The target was the ribonuclease VapC from Pseudomonadota: MTIFFDTNVLVYAQGPGIKGDKARQALTDGGVISVQVVNEFANVLRRKFRLEWNIVAAAVADVRELFDSIRPVDIETHEAAIALAEAHGFSFYDSLIVASALQAGCETLLTEDLQAGRRIDSLVVVNPFAADR

The starting binder was a nanobody, numbered here sequentially along its chain: QVQLQESGGGLVQAGGSLRLSCAASGSIEGSILVGWYRQAPGKQREFVAISLGGVLEYAGSVKGRFTISRDNAKNTVYLQMNSLEPEDTAVYYCNVGRGLNRYWGQGTQVTVSA

Computed backbone of the complex, before any changes:
Amino acid sequence: MTIFFDTNVLVYAQGPGIKGDKARQALTDGGVISVQVVNEFANVLRRKFRLEWNIVAAAVADVRELFDSIRPVDIETHEAAIALAEAHGFSFYDSLIVASALQAGCETLLTEDLQAGRRIDSLVVVNPFAADR
Amino acid sequence: QVQLQESGGGLVQAGGSLRLSCAASGSIEGSILVGWYRQAPGKQREFVAISLGGVLEYAGSVKGRFTISRDNAKNTVYLQMNSLEPEDTAVYYCNVGRGLNRYWGQGTQVTVSA
Repeated sequence: MTIFFDTNVLVYAQGPGIKGDKARQALTDGGVISVQVVNEFANVLRRKFRLEWNIVAAAVADVRELFDSIRPVDIETHEAAIALAEAHGFSFYDSLIVASALQAGCETLLTEDLQAGRRIDSLVVVNPFAADR
Repeated sequence: QVQLQESGGGLVQAGGSLRLSCAASGSIEGSILVGWYRQAPGKQREFVAISLGGVLEYAGSVKGRFTISRDNAKNTVYLQMNSLEPEDTAVYYCNVGRGLNRYWGQGTQVTVSA
């Protein structure tokens, strides 16, 4: 199983409803994230959910336990992200996520964002929430 | 694992008030989602109130009458219920999320007489 998760999957996993259920189910099967995903998750918890830093730290720790390792973001990932942004018109931070997924050898990127069904080299973008619009 | 125990239910006349408490056996500090649901006889469990971090949401039928709150130091979630109506009669359940897990209490009965 070679699934890379975008930040919005982690955010939905915290919430209620069908999207929350789908996000939690997808994460149970395991996969990959990067430090960029963890950073964005912490930012959402702070800014959208207005959580104090001690609570953000506890929630992030729970998410981190879901993964055996979390990929660093290095200069090679940064350079790959710029090339992806130029080639595909992604935002830079979306390009960092895609670059990390490719470098990890993932076959699937799960996200609500980006165009579902798009193929970038060996990576397929899948929206796990699309059927519940 | 987190165990939840609701209390504060009972029999009350229409127009009255009750405060429900939900005591958790462990810390709820990292729990972003806490909430209250209810189930009347013969009906499906329905949403009453949730707190998703600092964002609060209420079912339309209770908005303005019910208030969800929490005290992390006491590991307790609250539901203040004012202006109770017979239609509020149900078993009320506390719900707390932690990581990928969702925990439910055993429920507390609220009965509102006309």

The site on VapC comprised a loop, G15 to G17, and the helices around it. Binder CDR1 lay near target N54 and A59, CDR2 against target P16 and F49, and CDR3 across target R24, L27, D62 and L66. All structures and outcomes here were computed, and none came from an experiment. Each round made swaps in the binder and was compared with the best design so far, the baseline.

Round 1 tried L33I/R98N. In CDR1, L33 had rested on target P16, and in CDR3, R98 had formed a salt bridge with target D62. Predicted affinity decreased sharply. The variant could not be placed reliably on VapC, and the two swaps could not be judged separately.

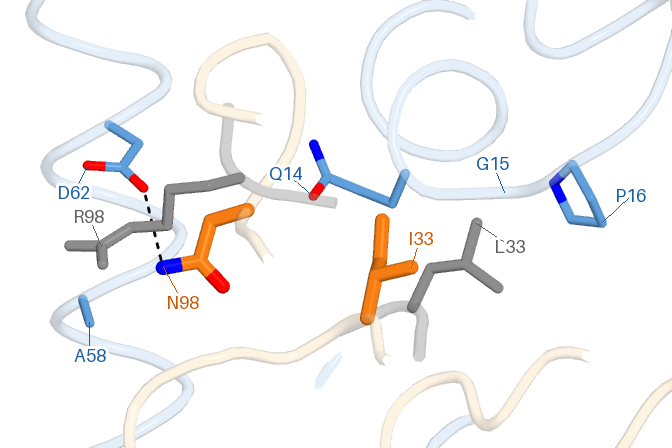
L33I/R98N near target P16 and D62, with old side chains in gray, new ones in orange and target residues in blue. In every panel, a dashed line is a polar contact in that particular model; the discussion ignores those that don't recur across predictions.

Round 2 made R98N alone, replacing the arginine that both lay against target D62 and paired with its charge. Again there was a large decrease in predicted affinity, with no dependable pose. Asparagine is short and neutral, so the loss of the salt bridge was the likely cause. This swap could by itself account for the previous result.

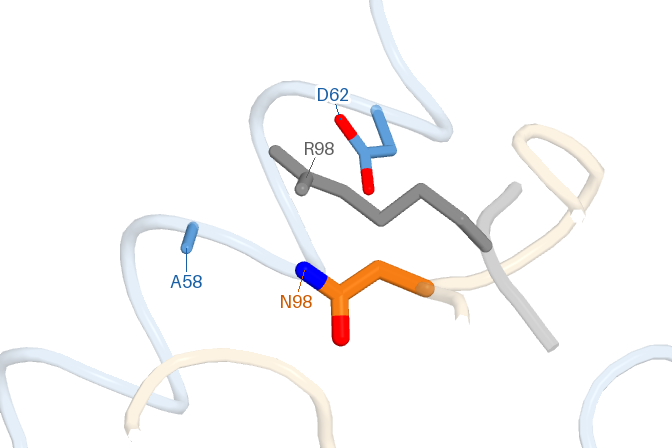
R98N beside target A58 and D62.

Round 3 tested R102W in CDR3. The arginine had hydrogen-bonded to the backbone of target A13, Q14 and G15, while lying against the like-charged target R24. Predicted affinity decreased steeply. No convincing complex emerged, perhaps because a broad, rigid indole fitted poorly where a flexible polar chain had been.

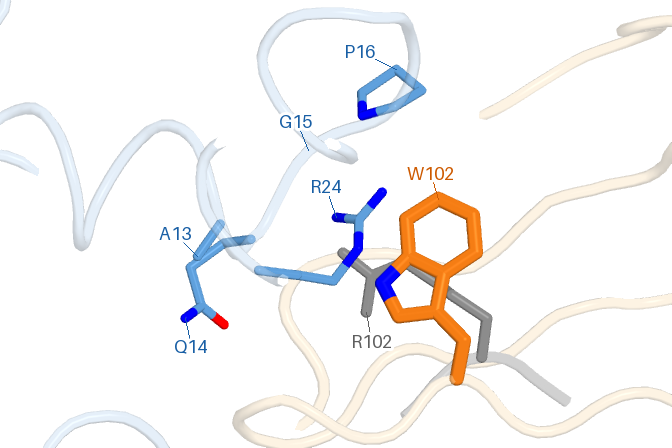
R102W near target A13, Q14, G15 and R24.

In round 4, R102N put a small amide in place of the same arginine, between the target backbone and R24. Predicted affinity decreased. N102 only grazed target D21 and R24, and binder L52 lost contact with target G15. Asparagine removed the charge repulsion but was probably too short to make useful contacts of its own.

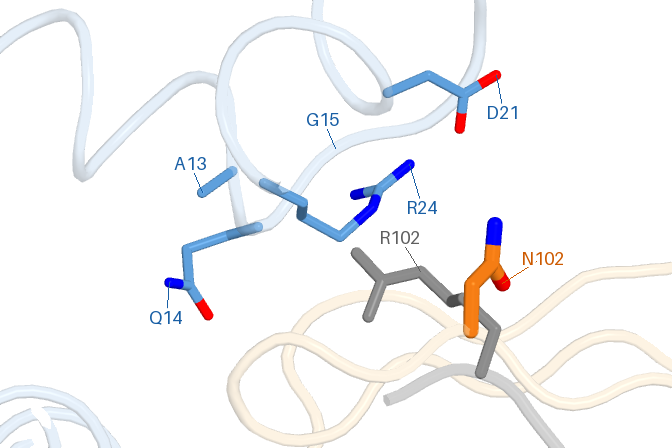
R102N near target G15, D21 and R24.

Round 5 paired L52I with L100Y. In CDR2, L52 had touched target G15 and F49, while in CDR3, L100 had sat against target R24, L27 and L66. A large decrease in predicted affinity followed, and the pose was uncertain. Tyrosine may have crowded a patch suited to leucine, although the altered branching at 52 could also have mattered.

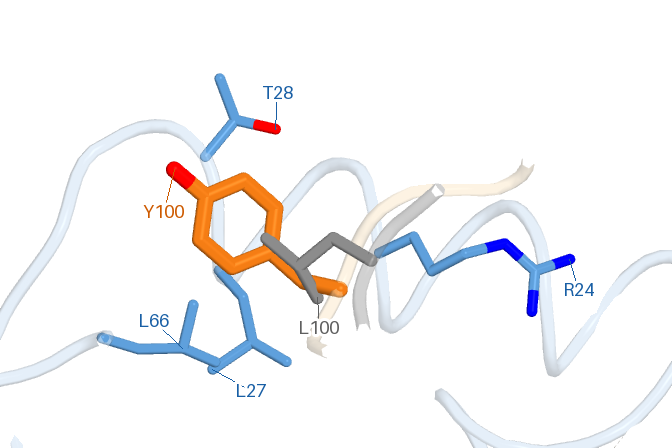
L100Y among target R24, L27, T28 and L66.

Round 6 combined G30L/V55S/R98Y/L100N. Binder G30 had only skimmed target A58, A59 and D62, and binder V55 had brushed target K48. R98 and L100 held the salt bridge and the hydrophobic patch, respectively. Predicted affinity decreased greatly, leaving no trustworthy pose. Losing the charge at 98 and making 100 polar were both plausible causes.

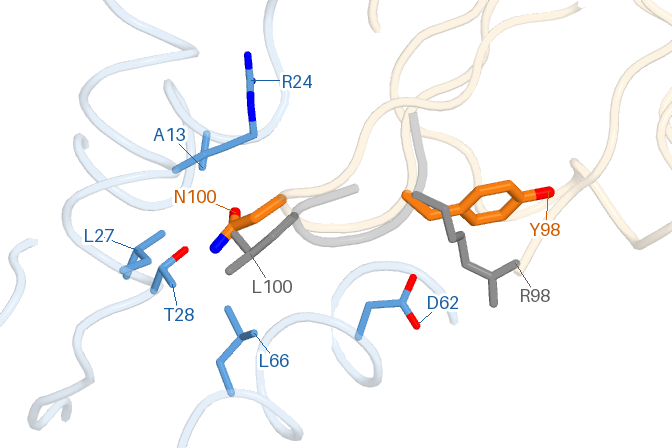
R98Y and L100N near target L27, D62 and L66, with the variant laid onto the earlier design's pose.

Round 7 introduced I50V/G53N/V55G/L100F. Binder I50 had leaned on target P16, G53 had lightly touched target F49 and L51, V55 had brushed target K48, and L100 had covered target L27 and L66. The decrease in predicted affinity was large, and this variant also lacked a reliable placement. A ring at 100 was again a suspect, but so was the remodelling of CDR2.

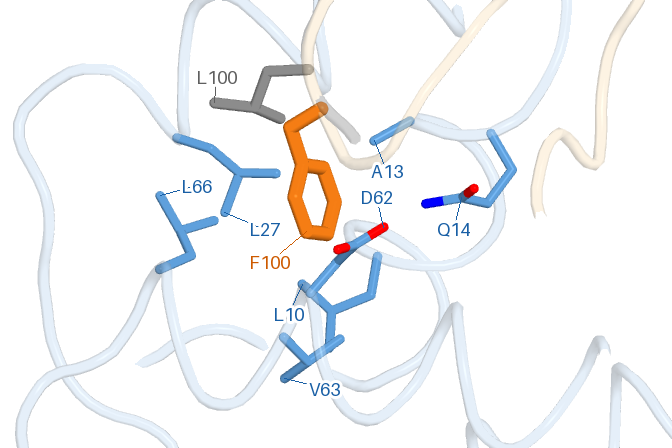
L100F near target L27, V63 and L66.

Round 8 tried L100I/R102Q, changing the leucine on target R24, L27 and L66 and the arginine bonded to the target backbone. Predicted affinity increased, and the pair entered the baseline. I100 kept the leucine's partners. Q102 still lay against target R24, though the backbone hydrogen bonds were gone, as was the contact of binder L52 with target G15. Glutamine may have offered enough length to reach R24 without repelling it, but its contribution was not isolated.

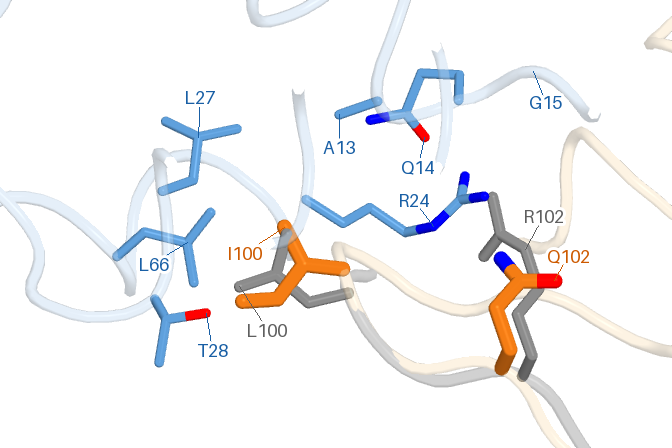
L100I/R102Q near target Q14, R24, L27 and L66.

Round 9 made G30F in CDR1, where glycine had scarcely reached target A58, A59 and D62. This swap increased predicted affinity and was kept. The new ring settled on target I55 and A58, probably covering hydrophobic helix surface that glycine had left open. Binder L52 regained target G15, while binder E29 lost its hydrogen bond to target N54 and binder I32 drew away from target Q14 and F49.

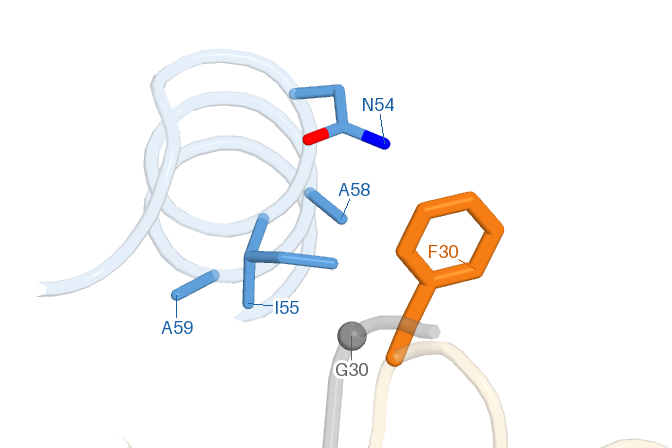
G30F beside target N54, I55, A58 and A59.

Round 10 tested V55W/Q102D. Binder V55 had made glancing contact with target K48 and F49, and Q102 had rested on target R24. Predicted affinity decreased markedly. The tryptophan found no stable partner, and the aspartate sat near target D21 instead of pairing with R24. Repulsion between the acids probably contributed, and a new contact between binder F30 and target N54 did not compensate.

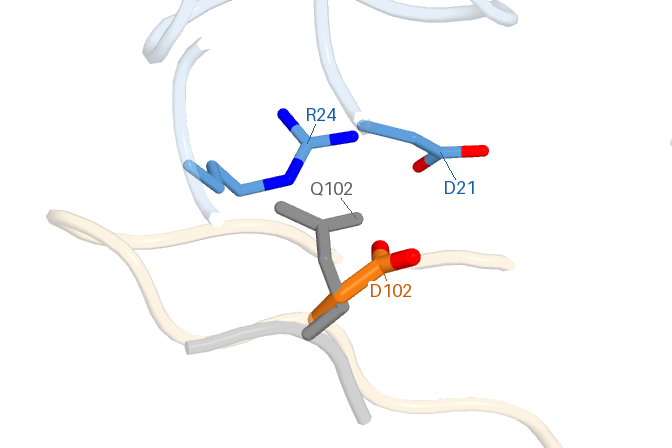
Q102D near target D21 and R24.

Round 11 brought E29Y/I50F/L56I/I100L. Binder E29 was by then only just touching target N54 and I55, I50 lay on target P16, L56 had no steady partner, and I100 sat on target R24, L27 and L66. Predicted affinity increased, so all four swaps were carried forward. Y29 hydrogen-bonded to target N54 and lay against target I55, a combination well suited to a ring bearing a hydroxyl. F50 and L100 kept their predecessors' partners, and I56 stayed clear of VapC. Binder L52 also gained target Q14, and binder V55 closed on target F49. The tyrosine offered the most visible explanation, though no swap could take sole credit.

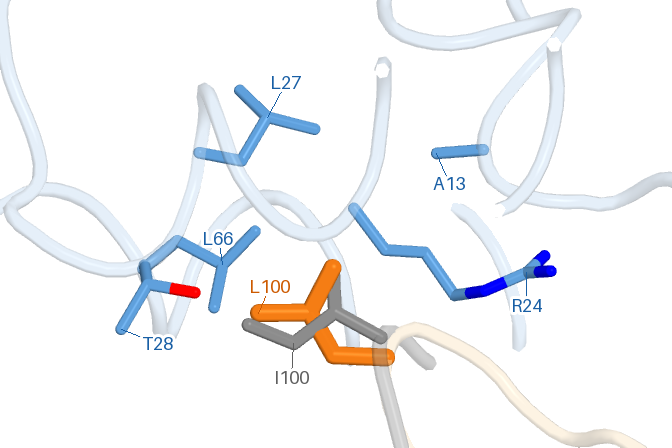
I100L among target R24, L27, T28 and L66.

Round 12 made G54V in CDR2. The glycine's backbone had hydrogen-bonded to the backbone of target F49 and to target R50. Predicted affinity was essentially unchanged, and the baseline stood. Valine kept the bond to F49 and lay against F49 and R50, but the bond to R50 disappeared. Binder L100 gained target T28, while binder L52 lost target G15. The gains and losses may have cancelled.

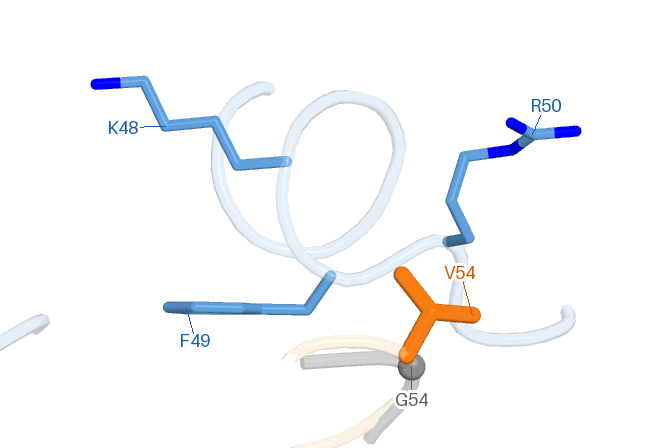
G54V beside target K48, F49 and R50.

Round 13 combined F50I/L52I/V55I/Q102S. Binder F50 had touched target P16, L52 target Q14, G15 and F49, V55 target F49, and Q102 target R24. The result was a decrease in predicted affinity. The isoleucines at binder positions 50 and 55 kept the same partners, but I52 traded Q14 and G15 for P16, and S102 had no lasting contact. A side chain too short at 102 and a poorer fit at 52 were both reasonable explanations.

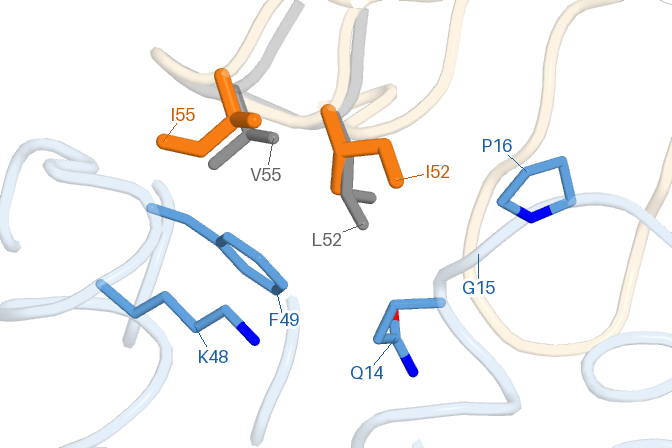
L52I and V55I near target Q14, G15, P16 and F49.

Round 14 tried I32V/G54F/L100V/Q102R. Binder I32 had rested on target L51, G54 had bonded to target F49 and R50, L100 had covered target R24, L27 and L66, and Q102 had touched R24. Predicted affinity decreased by a wide margin. Both valines kept their partners, and F54 held the bond to F49 while lying on R50. R102 restored the bonds to the target backbone, along with the like charge beside R24. Binder L33 and L52 both lost target G15, although new contacts appeared elsewhere, including a bond from binder Y37 to the backbone of target G17. Repulsion and looser packing may have contributed, but the contacts did not explain so large a drop.

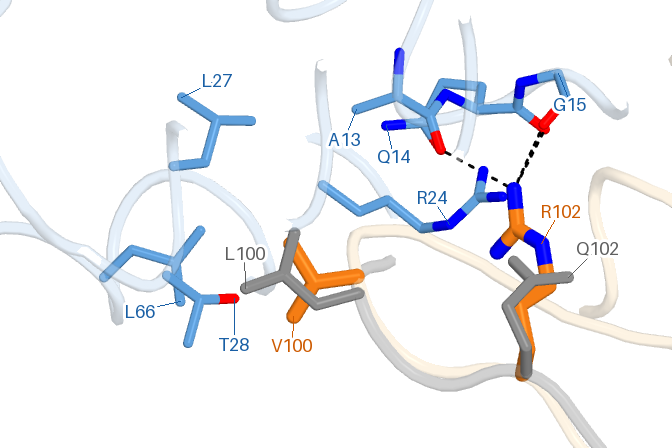
L100V and Q102R near target Q14, R24, L27 and L66.

Round 15 made L52M, replacing the leucine that spanned target Q14, G15 and F49. Predicted affinity held about level, and leucine was retained. Methionine reached the same residues, suggesting that a flexible hydrophobic chain of similar size could do the same job.

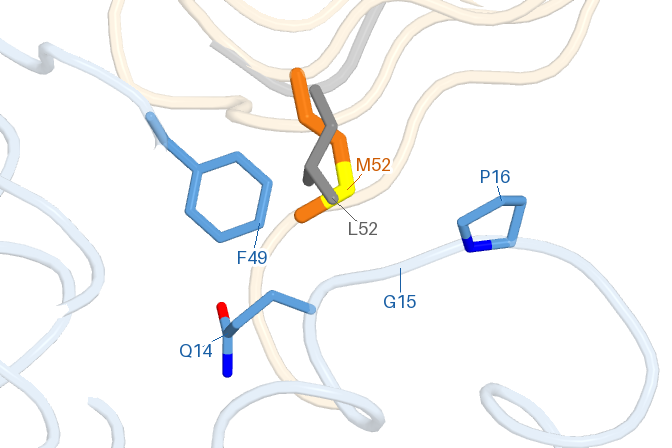
L52M near target Q14, G15, P16 and F49.

Round 16 tested G54S at the glycine whose backbone bonded to target F49 and R50. There was no appreciable change in predicted affinity, so the swap was not adopted. Serine preserved the backbone bond to F49, added bonds to the backbone of target K48 and F49, and lay against R50 in place of bonding to it. Binder V55 also gained target K48. The added hydrogen bonds may merely have replaced bonds to water.

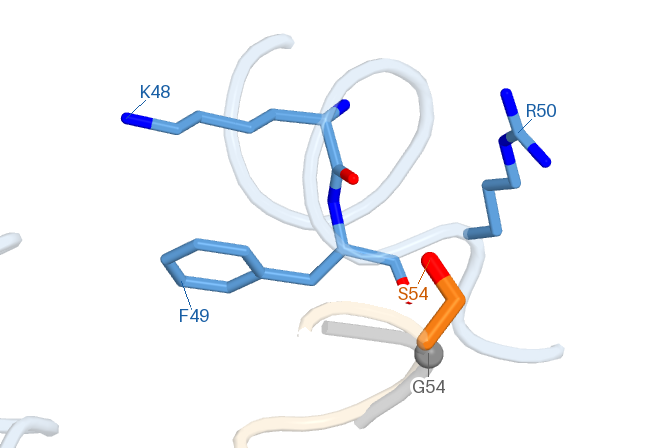
G54S beside target K48, F49 and R50.

Round 17 introduced L33F/G53E/G54S/Q102Y. Binder L33 had lain on target G15 and P16, G53 had grazed target F49 and L51, G54 had bonded to target F49 and R50, and Q102 had touched target R24. Predicted affinity decreased heavily. Both rings kept their predecessors' partners and E53 pressed against F49 and L51, but S54 no longer made the backbone bond. Binder L52 lost target Q14 and G15, and binder L100 lost target L27, despite new contacts from binder Y37 and R98. Since G54S alone had been tolerated, the bulkier side chains had probably shifted the loops.

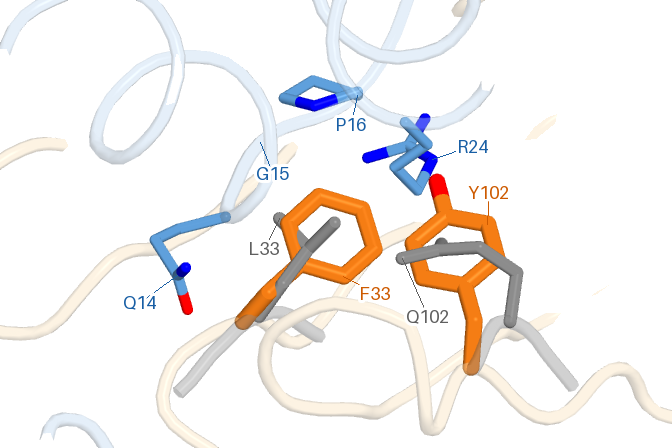
L33F and Q102Y near target Q14, G15, P16 and R24.

The best design was the baseline from round 11, which differed from the start by E29Y/G30F/I50F/L56I/R102Q. It had a confidently modelled interface and far higher predicted affinity than the starting nanobody.

Its sequence was: QVQLQESGGGLVQAGGSLRLSCAASGSIYFSILVGWYRQAPGKQREFVAFSLGGVIEYAGSVKGRFTISRDNAKNTVYLQMNSLEPEDTAVYYCNVGRGLNQYWGQGTQVTVSA

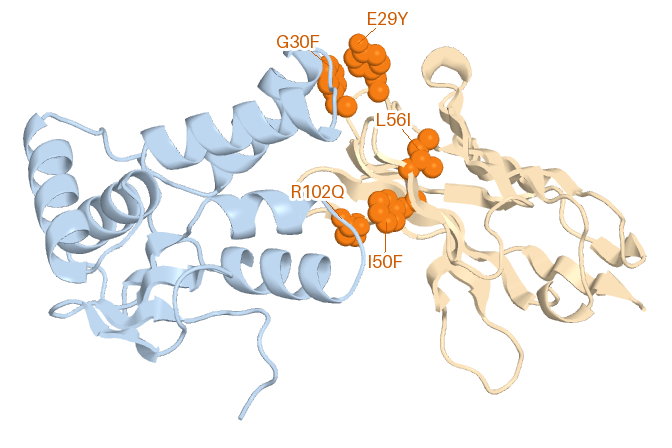
The whole final complex, with VapC in pale blue, the binder in pale orange and side chains that differ from the start as orange spheres.

The predictions favored a binder with arginine at 98 to pair with target D62, and leucine or isoleucine at 100 on target R24, L27 and L66. At 102 they favored glutamine, neutral and long enough to reach target R24, although it was never tested alone. In CDR1, phenylalanine at 30 on target I55 and A58 gave the only isolated gain. Tyrosine at 29 suited target N54 and I55, while binder I32 and L33 supplied hydrophobic contact with target L51 and the G15–P16 loop. CDR2 did well with phenylalanine at 50 on target P16, leucine or methionine at 52, and valine at 55 on target F49. Glycine, serine or valine served at 54, with the backbone bond to target F49 intact.

The clearest things to avoid were asparagine at 98 and tryptophan or asparagine at 102. Aromatic or polar residues at 100, an acid at 102, isoleucine at 52 and replacements for G53 appeared only in combinations with lower predicted affinity, so the case against each was less certain.